A helix lined with aspartate and glutamate is an awkward surface to bind. Its carboxylates are well solvated, and a binder that covers them must make up for the water it displaces. This was the problem posed by Rv0095c, a putative uncharacterized protein from Mycobacterium tuberculosis. All structures and changes in binding described here were computed, and none was measured.

The target sequence, possibly one domain of the protein, was: MLANSREELVEVFDALDADLDRLDEVSFEVLSTPERLRSLERLECLARRLPAAQHTLINQLDTQASEEELGGTLCCALANRLRITKPEAGRRSAEAKP

The starting antibody Fv was: VH: QVQLQESGPGLVKPSETLSLTCTVSGFSLSSYNLHWVRQAPGKGLEWLGVIDRSGKTHYNTPFTSRLTISVDTSKNQFSLKLSSVTAADTAVYYCARSPSSYVRHWGQGTLVTVSS VL: EIVLTQSPDFQSVTPKEKVTITCRASQSLKNRYHWYQQKPDQSPKLLIKHVWELHSGIPSRFSGSGSGTDFTLTINSLEAEDAATYYCQQYRPYLLTFGQGTKLEIK

Backbone model:
């Protein structure tokens, strides 16, 4: 697969932001119970797809970034930047490994 | 590269219509919300309105009777018309684009003075 | 109508100090609050989106926090180049509201 430009990557994240904002604005009042359940299933599936991109980024940081660039170990950098606990950063780092 | 550039007359007489154009490059006008924001000298930012990706406009309440925002996709431009101007409309006018709730890219701004 | 009130309006600051700017919204609208920096004769620049998410290329000395109607921009170790006016902004679907601004000057 060809490398994306920085602008293309920014546009991907901007589009995700826009769709999440729109999702927060919609009303589910017109849906029946079965339709609401299907919508909930779709949201769960979307949430489970996000870790693939996170794992790719964490692996690239683990293999390509120096501790000087990170301001510490990978685990500490993830905890600080993502505002999560160190145990959680450790779990995500372990899950990212192939 | 994403660029937005405002153009139009720098001086407008009271009671006339202020007309500005924003020329864009590096993106499709139909993919983003397109805003006008102004800033009176020494004052804060004031949002005027937006034309969204579907072509629908939303205006800040004080401007609903005087403001028109439009798009010309064939020229990569969107425009502002503000009718019946007074000295209170003297400001730097910015065009901007946003993907959603925040403004990512701003034009350089153009000063419009309303004076006799 | 939504009003954003920033505090303080103006602050004279010394390099290396921790600076805190607050923004209070008249109505809460989830995490749709953003911060901008504007230097004299320049366009505004996005600093922080969604309350706490640092925009690409912004130094880590900037941080954001808050919930409900009270939001804070923090500069942990001020640098001379941070002298600017700072704006908070709230989004109500398609409508933007800016705070009145907070001007920081170097002592």
């Amino acid at each position: 697969m060809l490398a994306n430009s920085r602008e293309e990557l920014v546009e991907v994240f901007d589009a995700l932001d826009a769709d999440l904002d729109r999702l927060d604005e919609v009303s589910f009042e017109v849906l029946s119970t079965p339709e609401r359940l299907r919508s909930l299933e779709r949201l769960e599936c979307l949430a489970r797809r996000l870790p693939a991109a996170q794992h790719t980024l964490i692996n690239q940081l683990d293999t390509q970034a120096s501790e000087e660039e990170l301001g510490g170990t990978l685990c500490c950098a993830l905890a600080n930047r993502l505002r999560i606990t160190k145990p959680e950063a450790g779990r995500r780092s372990a899950e990212a490994k192939p | 590269q994403v660029q937005l550039q405002e153009s139009g007359p720098g001086l407008v007489k009271p009671s006339e219509t202020l007309s500005l154009t924003c020329t864009v490059s590096g993106f499709s006008l139909s993919s983003y919300n397109l805003h006008w924001v102004r800033q009176a000298p020494g004052k804060g930012l004031e949002w005027l309105g937006v034309i969204d990706r579907s072509g629908k406009t939303h205006y800040n309440t004080p401007f609903t009777s005087r403001l028109t925002i439009s798009v010309d996709t064939s020229k990569n431009q969107f425009s502002l018309k503000l009718s019946s101007v007074t000295a209170a409309d003297t400001a730097v006018y910015y065009c901007a684009r946003s993907p959603s709730s925040y403004v990512r890219h701003w034009g350089q701004g153009t000063l419009v003075t309303v004076s006799s | 109508e939504i009003v954003l009130t920033q505090s303080p309006d103006f602050q004279s600051v010394t390099p290396k100090e921790k600076v805190t700017i607050t923004c209070r919204a008249s109505q809460s609208l989830k995490n749709r609050y953003h911060w901008y920096q504007q230097k004299p004769d320049q366009s505004p620049k996005l600093l922080i989106k969604h309350v706490w998410e640092l925009h690409s290329g912004i130094p880590s000395r900037f941080s954001g926090s808050g919930s409900g109607t009270d939001f804070t921009l923090t500069i942990n170790s001020l640098e001379a180049e941070d002298a600017a006016t700072y704006y908070c902004q709230q989004y109500r679907p398609y409508l933007l509201t800016f705070g009145q601004g907070t001007k920081l000057e170097i002592k």

Binder residues carry HC (heavy chain) or LC (light chain) and are numbered sequentially along each chain, without an antibody numbering scheme. Residues with no prefix belong to the target. The starting Fv could not be placed reliably on the target.

Round 1 tried HC K56I/LC N31Y/LC W52N, which lowered predicted affinity. These substitutions removed a charge from CDR-H2, added a ring to CDR-L1 and took one from CDR-L2. Neither design had a dependable pose, so contacts could not explain the result. The starting design remained the current lead.

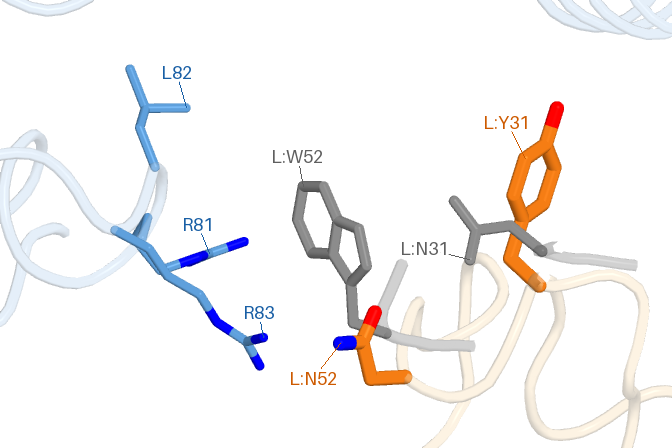
LC W52N and LC N31Y with target R81, L82 and R83, showing old side chains in gray, new ones in orange and target residues in blue. Throughout, dashed lines are the polar contacts of just the one model drawn; some don't hold up in repeat predictions, and the text doesn't count them.

Round 2 brought LC K30G/LC P93K/LC L96M, and modelled affinity improved. A defined pose emerged, in which LC K93 of CDR-L3 lay against E25 and made a backbone hydrogen bond to it. LC G30 grazed D24, and LC M96 made no lasting contact. Lysine plausibly suited the acidic surroundings, and unlike proline it has a backbone NH, but the credit could not be divided. All three substitutions entered the current lead.

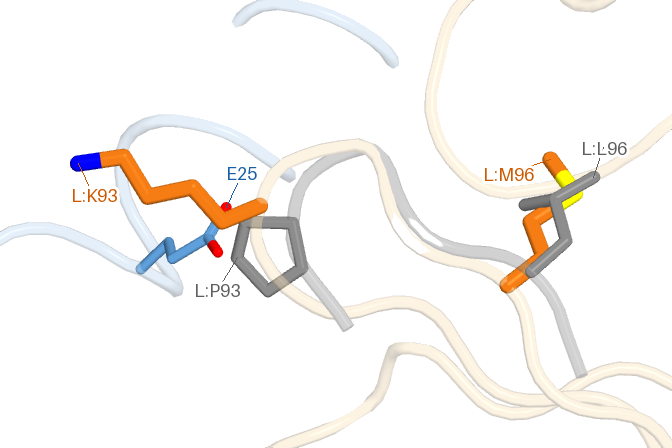
LC P93K and LC L96M with target E25.

In round 3, LC R32Y/LC K49A/LC W52Y greatly weakened predicted binding. LC R32 in CDR-L1 had rested against D21, D24 and E25, forming a salt bridge with D24. The framework residue LC K49 had paired with D17, and LC W52 had leaned on R83. The variant had no reliable pose, perhaps because it lacked those positive partners for the carboxylates.

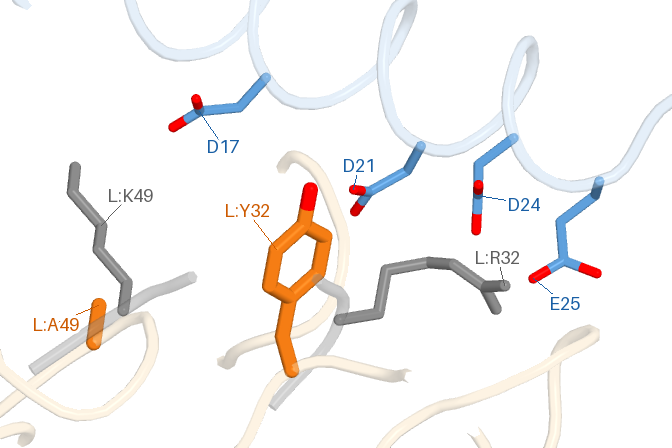
LC R32Y and LC K49A with target D17, D21, D24 and E25.

Under LC L29Y, in round 4, the computed interaction was essentially unaffected. This CDR-L1 position exchanged a glancing contact with D24 for one with E25. The pose shifted, moving the hydrogen bond of HC Y32 from D14 to E11 and breaking the backbone hydrogen bond between LC N31 and D24. Gains and losses apparently cancelled, and leucine stayed.

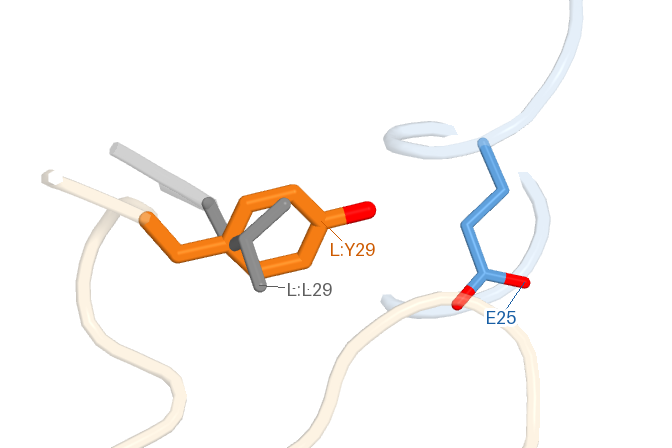
LC L29Y with target E25.

Round 5 tested HC Y102F, which lowered predicted affinity. The CDR-H3 tyrosine had packed against D17 and hydrogen-bonded to it, whereas phenylalanine hardly reached it. Nearby, HC S100 lost its hold on D21. Since only a hydroxyl had been removed, that group probably mattered as a donor to the carboxylate, and the current lead kept it.

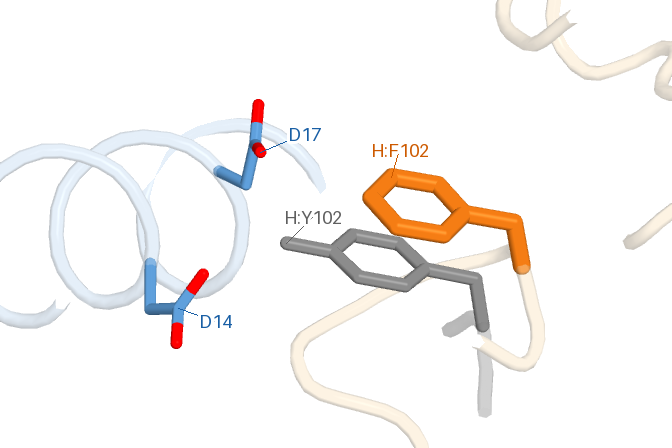
HC Y102F with target D14 and D17.

Round 6 introduced HC R104I, and modelled affinity was roughly maintained. The CDR-H3 arginine had formed a salt bridge with D14, while isoleucine found no steady partner. The pairing of LC K49 with D17 also went, but LC W52 gained a backbone hydrogen bond to R83. The bridge to D14 thus seemed dispensable in this setting, though the substitution was not adopted.

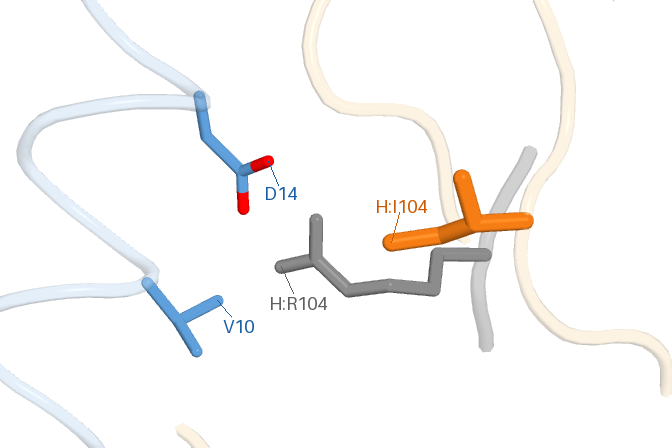
HC R104I with target V10 and D14.

In round 7, HC Y32H/HC P99Q/LC R92H weakened computed binding. HC Y32 in CDR-H1 had hydrogen-bonded to D14, but histidine only brushed E11. HC Q99 sat against D14 as proline had, and LC H92 lost the arginine's faint contact with E25. The pose moved, and both HC S100 and HC S101 lost hydrogen bonds to D21, so the cost may have been partly indirect.

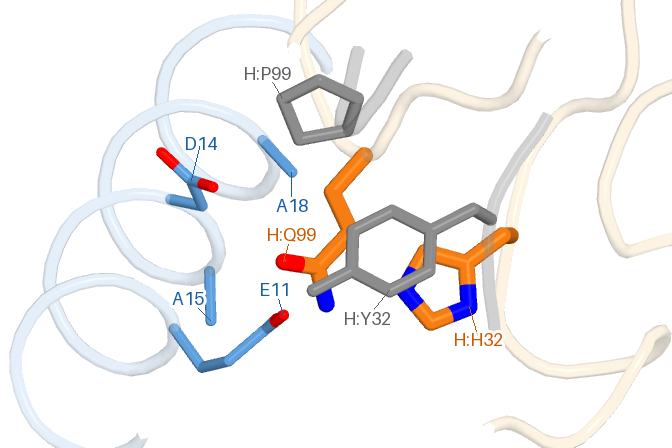
HC P99Q and HC Y32H with target E11, D14, A15 and A18.

With HC R104W, in round 8, the predicted interaction was strongly disfavoured. The arginine that paired with D14 was gone, and no dependable pose remained. Isoleucine had removed the same charge harmlessly, so the bulk or shape of the indole was the likelier cause.

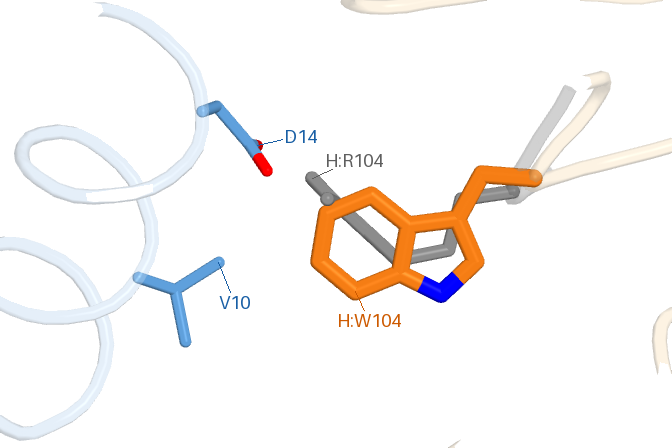
HC R104W with target V10 and D14.

Round 9 tried HC S100H/LC W52Y/LC K93R, which reduced expected affinity. HC H100 touched A18, D21 and R22 but lacked the serine's hydrogen bond to D21, and its neighbour HC S101 lost a backbone hydrogen bond there. LC Y52 did not keep the tryptophan's contact with R83. LC R93 engaged E25 just as lysine had, which cast suspicion on the other two substitutions.

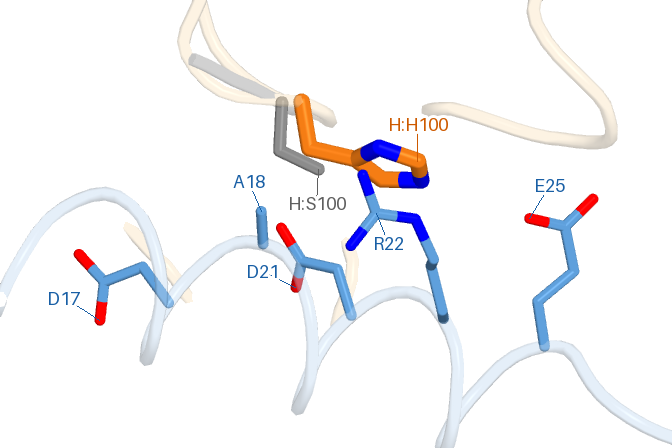
HC S100H with target D17, A18, D21, R22 and E25.

Round 10 combined HC Y102F/LC G30K/LC Y91I, and predicted affinity held about level. HC F102 kept its packing on D17 without the hydrogen bond, LC K30 settled against D24, and LC I91 grazed E25 as tyrosine had. A lysine beside an aspartate may have offset the missing hydroxyl. The current lead was unchanged.

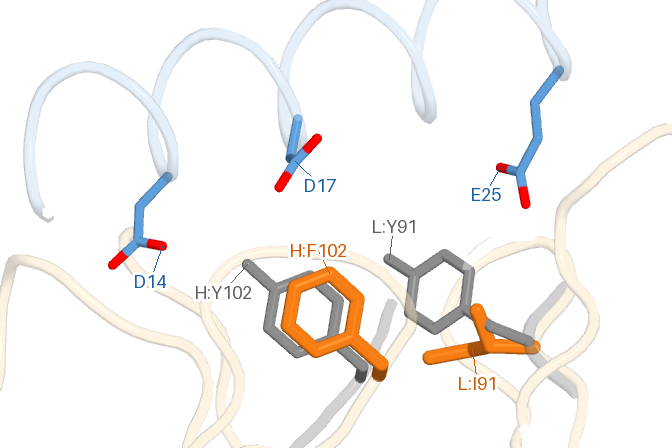
HC Y102F and LC Y91I with target D14, D17 and E25.

In round 11, HC P99I/HC R104K strengthened modelled binding. HC K104 preserved the salt bridge with D14, while HC I99 only skimmed D14 and A18, where proline had packed against D14. HC S100 traded its contacts with D21 for packing on D17, and HC Y32 lost its hydrogen bond to D14. These contacts did not explain the gain. Both substitutions joined the current lead.

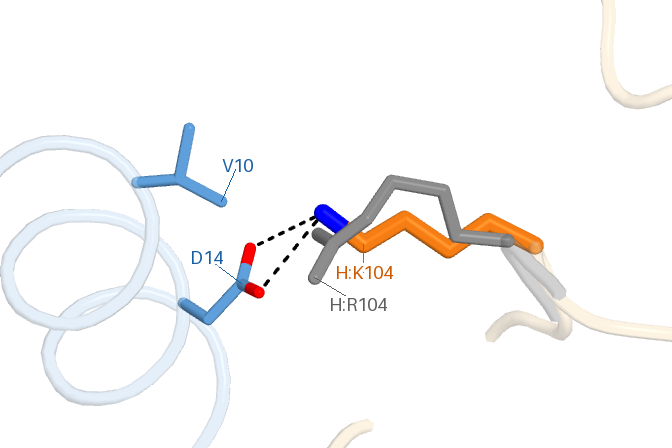
HC R104K with target V10 and D14.

Under LC Y91E, in round 12, the computed interaction was little affected. The CDR-L3 tyrosine had scarcely touched E25. Glutamate formed a salt bridge with R22 but also sat near the negative charge of E25, so attraction and repulsion plausibly balanced. Tyrosine was retained.

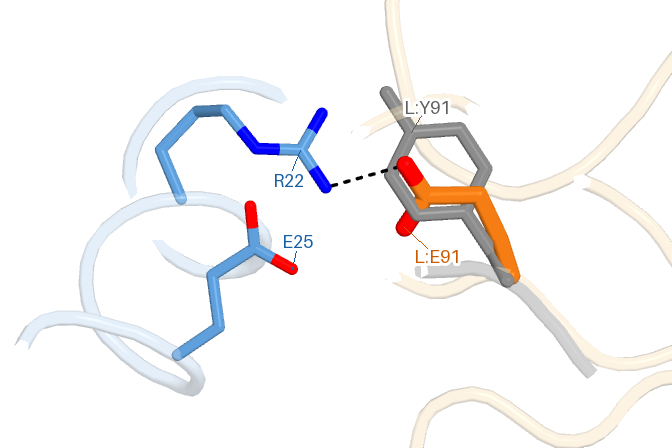
LC Y91E with target R22 and E25.

Round 13 tested LC H50N/LC W52D, which sharply lowered predicted affinity. In CDR-L2, LC H50 had packed against D17 and D21 and hydrogen-bonded to D21, while LC W52 had covered R83. The variant could not be placed reliably. Losing both rings and bringing an acid toward an acidic face could each have contributed.

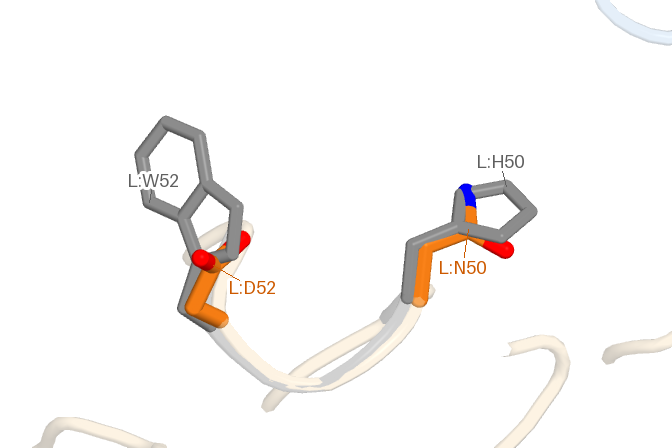
LC H50N and LC W52D, with the old binder laid onto the new pose and no target residue near enough to draw.

Round 14 brought HC S100Y/HC S101H/HC K104Y, and modelled affinity worsened. HC Y100 spread over D14, D17 and A18 and hydrogen-bonded to D21, while HC Y104 exchanged the bridge to D14 for contacts with V10 and E11. However, HC H101 lost the serine's side-chain and backbone hydrogen bonds to D21, and in the shifted pose HC Y102 left D17. The larger residues seemed to gain their contacts at the expense of better-placed ones.

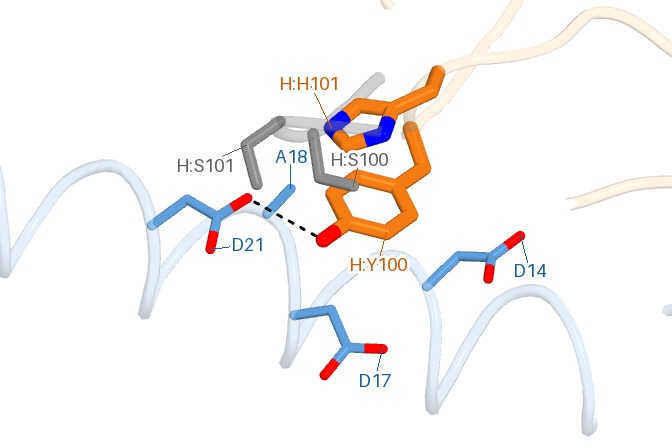
HC S100Y and HC S101H with target D14, D17, A18 and D21.

In round 15, LC W52E/LC Y91V greatly weakened predicted binding. This happened even though LC E52 formed a salt bridge with R83. LC V91 lost only a marginal contact with E25, at a position that had tolerated other residues, so losing tryptophan was the likelier cause. An exposed ion pair can be worth less than a broad ring lying against arginine.

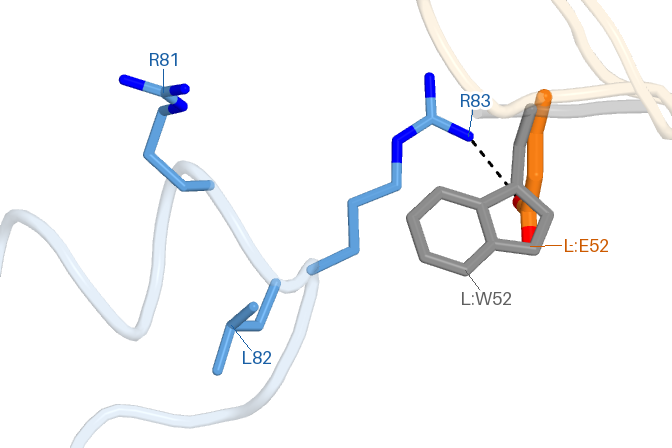
LC W52E with target R81, L82 and R83.

With HC Y102F/HC K104R, in round 16, the computed interaction was disfavoured. HC F102 packed against D14 and D17 but could not donate the hydrogen bond to D17. HC R104 kept the bridge to D14 and also touched V10. Backbone hydrogen bonds from LC N31 to D24 and from LC G64 to R83 disappeared. The result echoed round 5, although the hydroxyl's share was not isolated here.

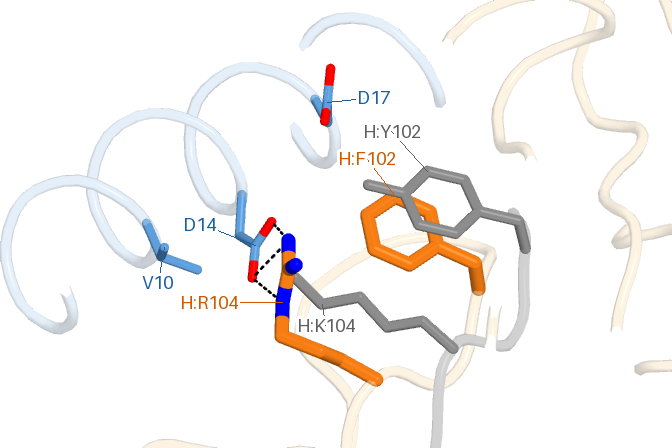
HC Y102F and HC K104R with target V10, D14 and D17.

Round 17 tried HC S101Y/LC W52E, which cut expected affinity severely. The serine had hydrogen-bonded to D21 and the tryptophan had rested on R83, and without them no trustworthy pose was found. Tyrosine may have crowded a snug polar site, compounding the loss of the indole.

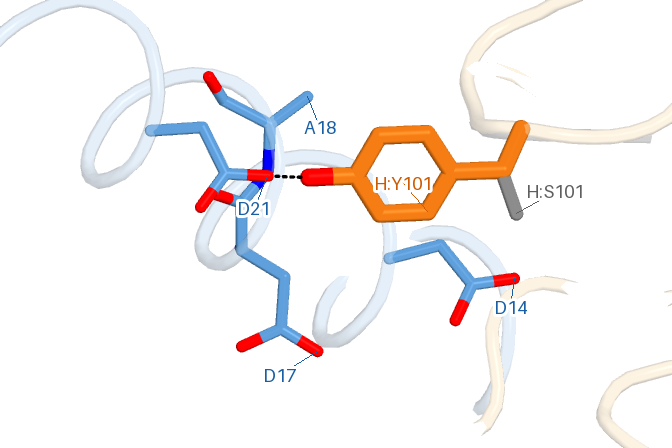
HC S101Y with target D14, D17, A18 and D21, the old binder laid onto the new pose.

Round 18 combined HC K104R/LC N31Y/LC R92K, and predicted affinity fell. The local contacts gave little reason: HC R104 still bridged to D14, LC K92 still grazed E25, and LC Y31 kept the backbone hydrogen bond to D24 while adding packing and a hydrogen bond to the backbone of L20. Elsewhere, HC Y102 stopped packing against D17 and LC W52 against R83, which may have outweighed the additions.

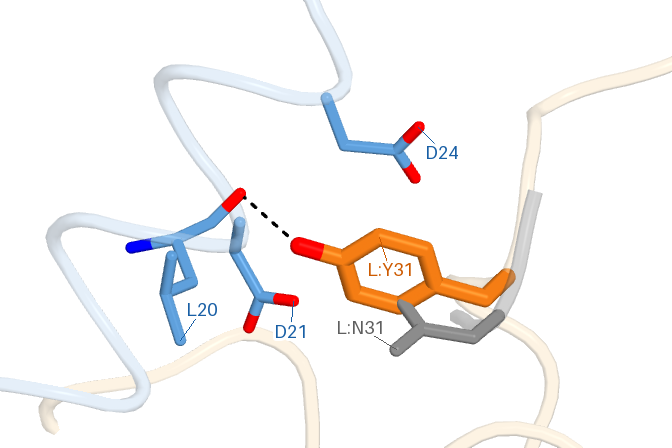
LC N31Y with target L20, D21 and D24.

In round 19, HC I99R strengthened modelled binding. Isoleucine had only skimmed D14 and A18, whereas arginine lay along D14, A15 and A18 and formed a salt bridge with E11. Its long aliphatic stem probably suited the small alanines while delivering a positive charge to the glutamate. Made alone, this substitution could be credited with the gain, and it was kept.

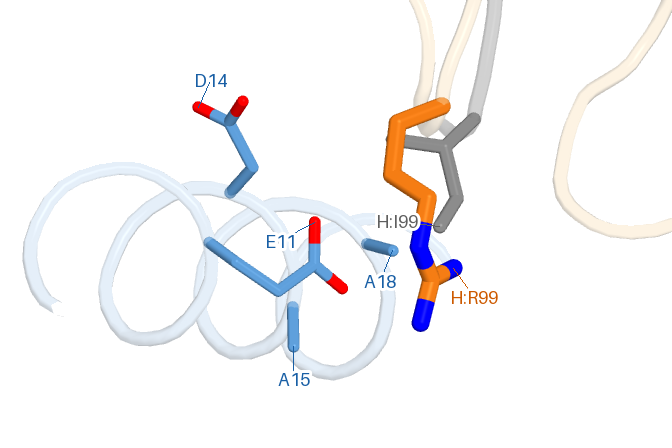
HC I99R with target E11, D14, A15 and A18.

The best design overall carried HC P99R/HC R104K/LC K30G/LC P93K/LC L96M relative to the start. It was predicted to bind far better, with moderate confidence in the modelled interface.

Its sequence was: VH: QVQLQESGPGLVKPSETLSLTCTVSGFSLSSYNLHWVRQAPGKGLEWLGVIDRSGKTHYNTPFTSRLTISVDTSKNQFSLKLSSVTAADTAVYYCARSRSSYVKHWGQGTLVTVSS VL: EIVLTQSPDFQSVTPKEKVTITCRASQSLGNRYHWYQQKPDQSPKLLIKHVWELHSGIPSRFSGSGSGTDFTLTINSLEAEDAATYYCQQYRKYLMTFGQGTKLEIK

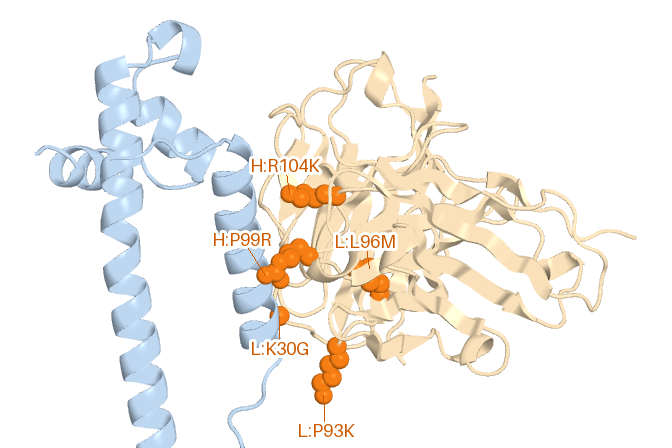
The whole final complex, with the target in pale blue, the binder in pale orange and side chains that differ from the start as orange spheres.

The predictions favoured positive charges and hydrogen-bond donors spaced along the acidic helix. The charged partners were HC R99 for E11, HC K104 for D14 (although isoleucine was tolerated there earlier), and LC R32 for D24 and E25. Between them, the preferred residues were small serines at HC 100 and HC 101, the latter bonding to D21, with tyrosine at HC 102 for D17 and histidine at LC 50 for D17 and D21. LC N31, LC K93 and LC G64 added backbone hydrogen bonds to D24, E25 and R83, respectively. Tryptophan at LC 52 supplied a broad surface for R83, and every variant that replaced it fared worse, though it was never changed alone.

The predictions argued against tryptophan at HC 104 and against removing the hydroxyl of HC Y102 without compensation. On the weaker evidence of combined substitutions, they also disfavoured rings at HC 100 or HC 101, acids at LC 52, and stripping the positive charges from LC R32 and LC K49. New contacts, even salt bridges, generally brought no predicted benefit when they lay beside a like charge or displaced the aromatic contacts with D17 and R83.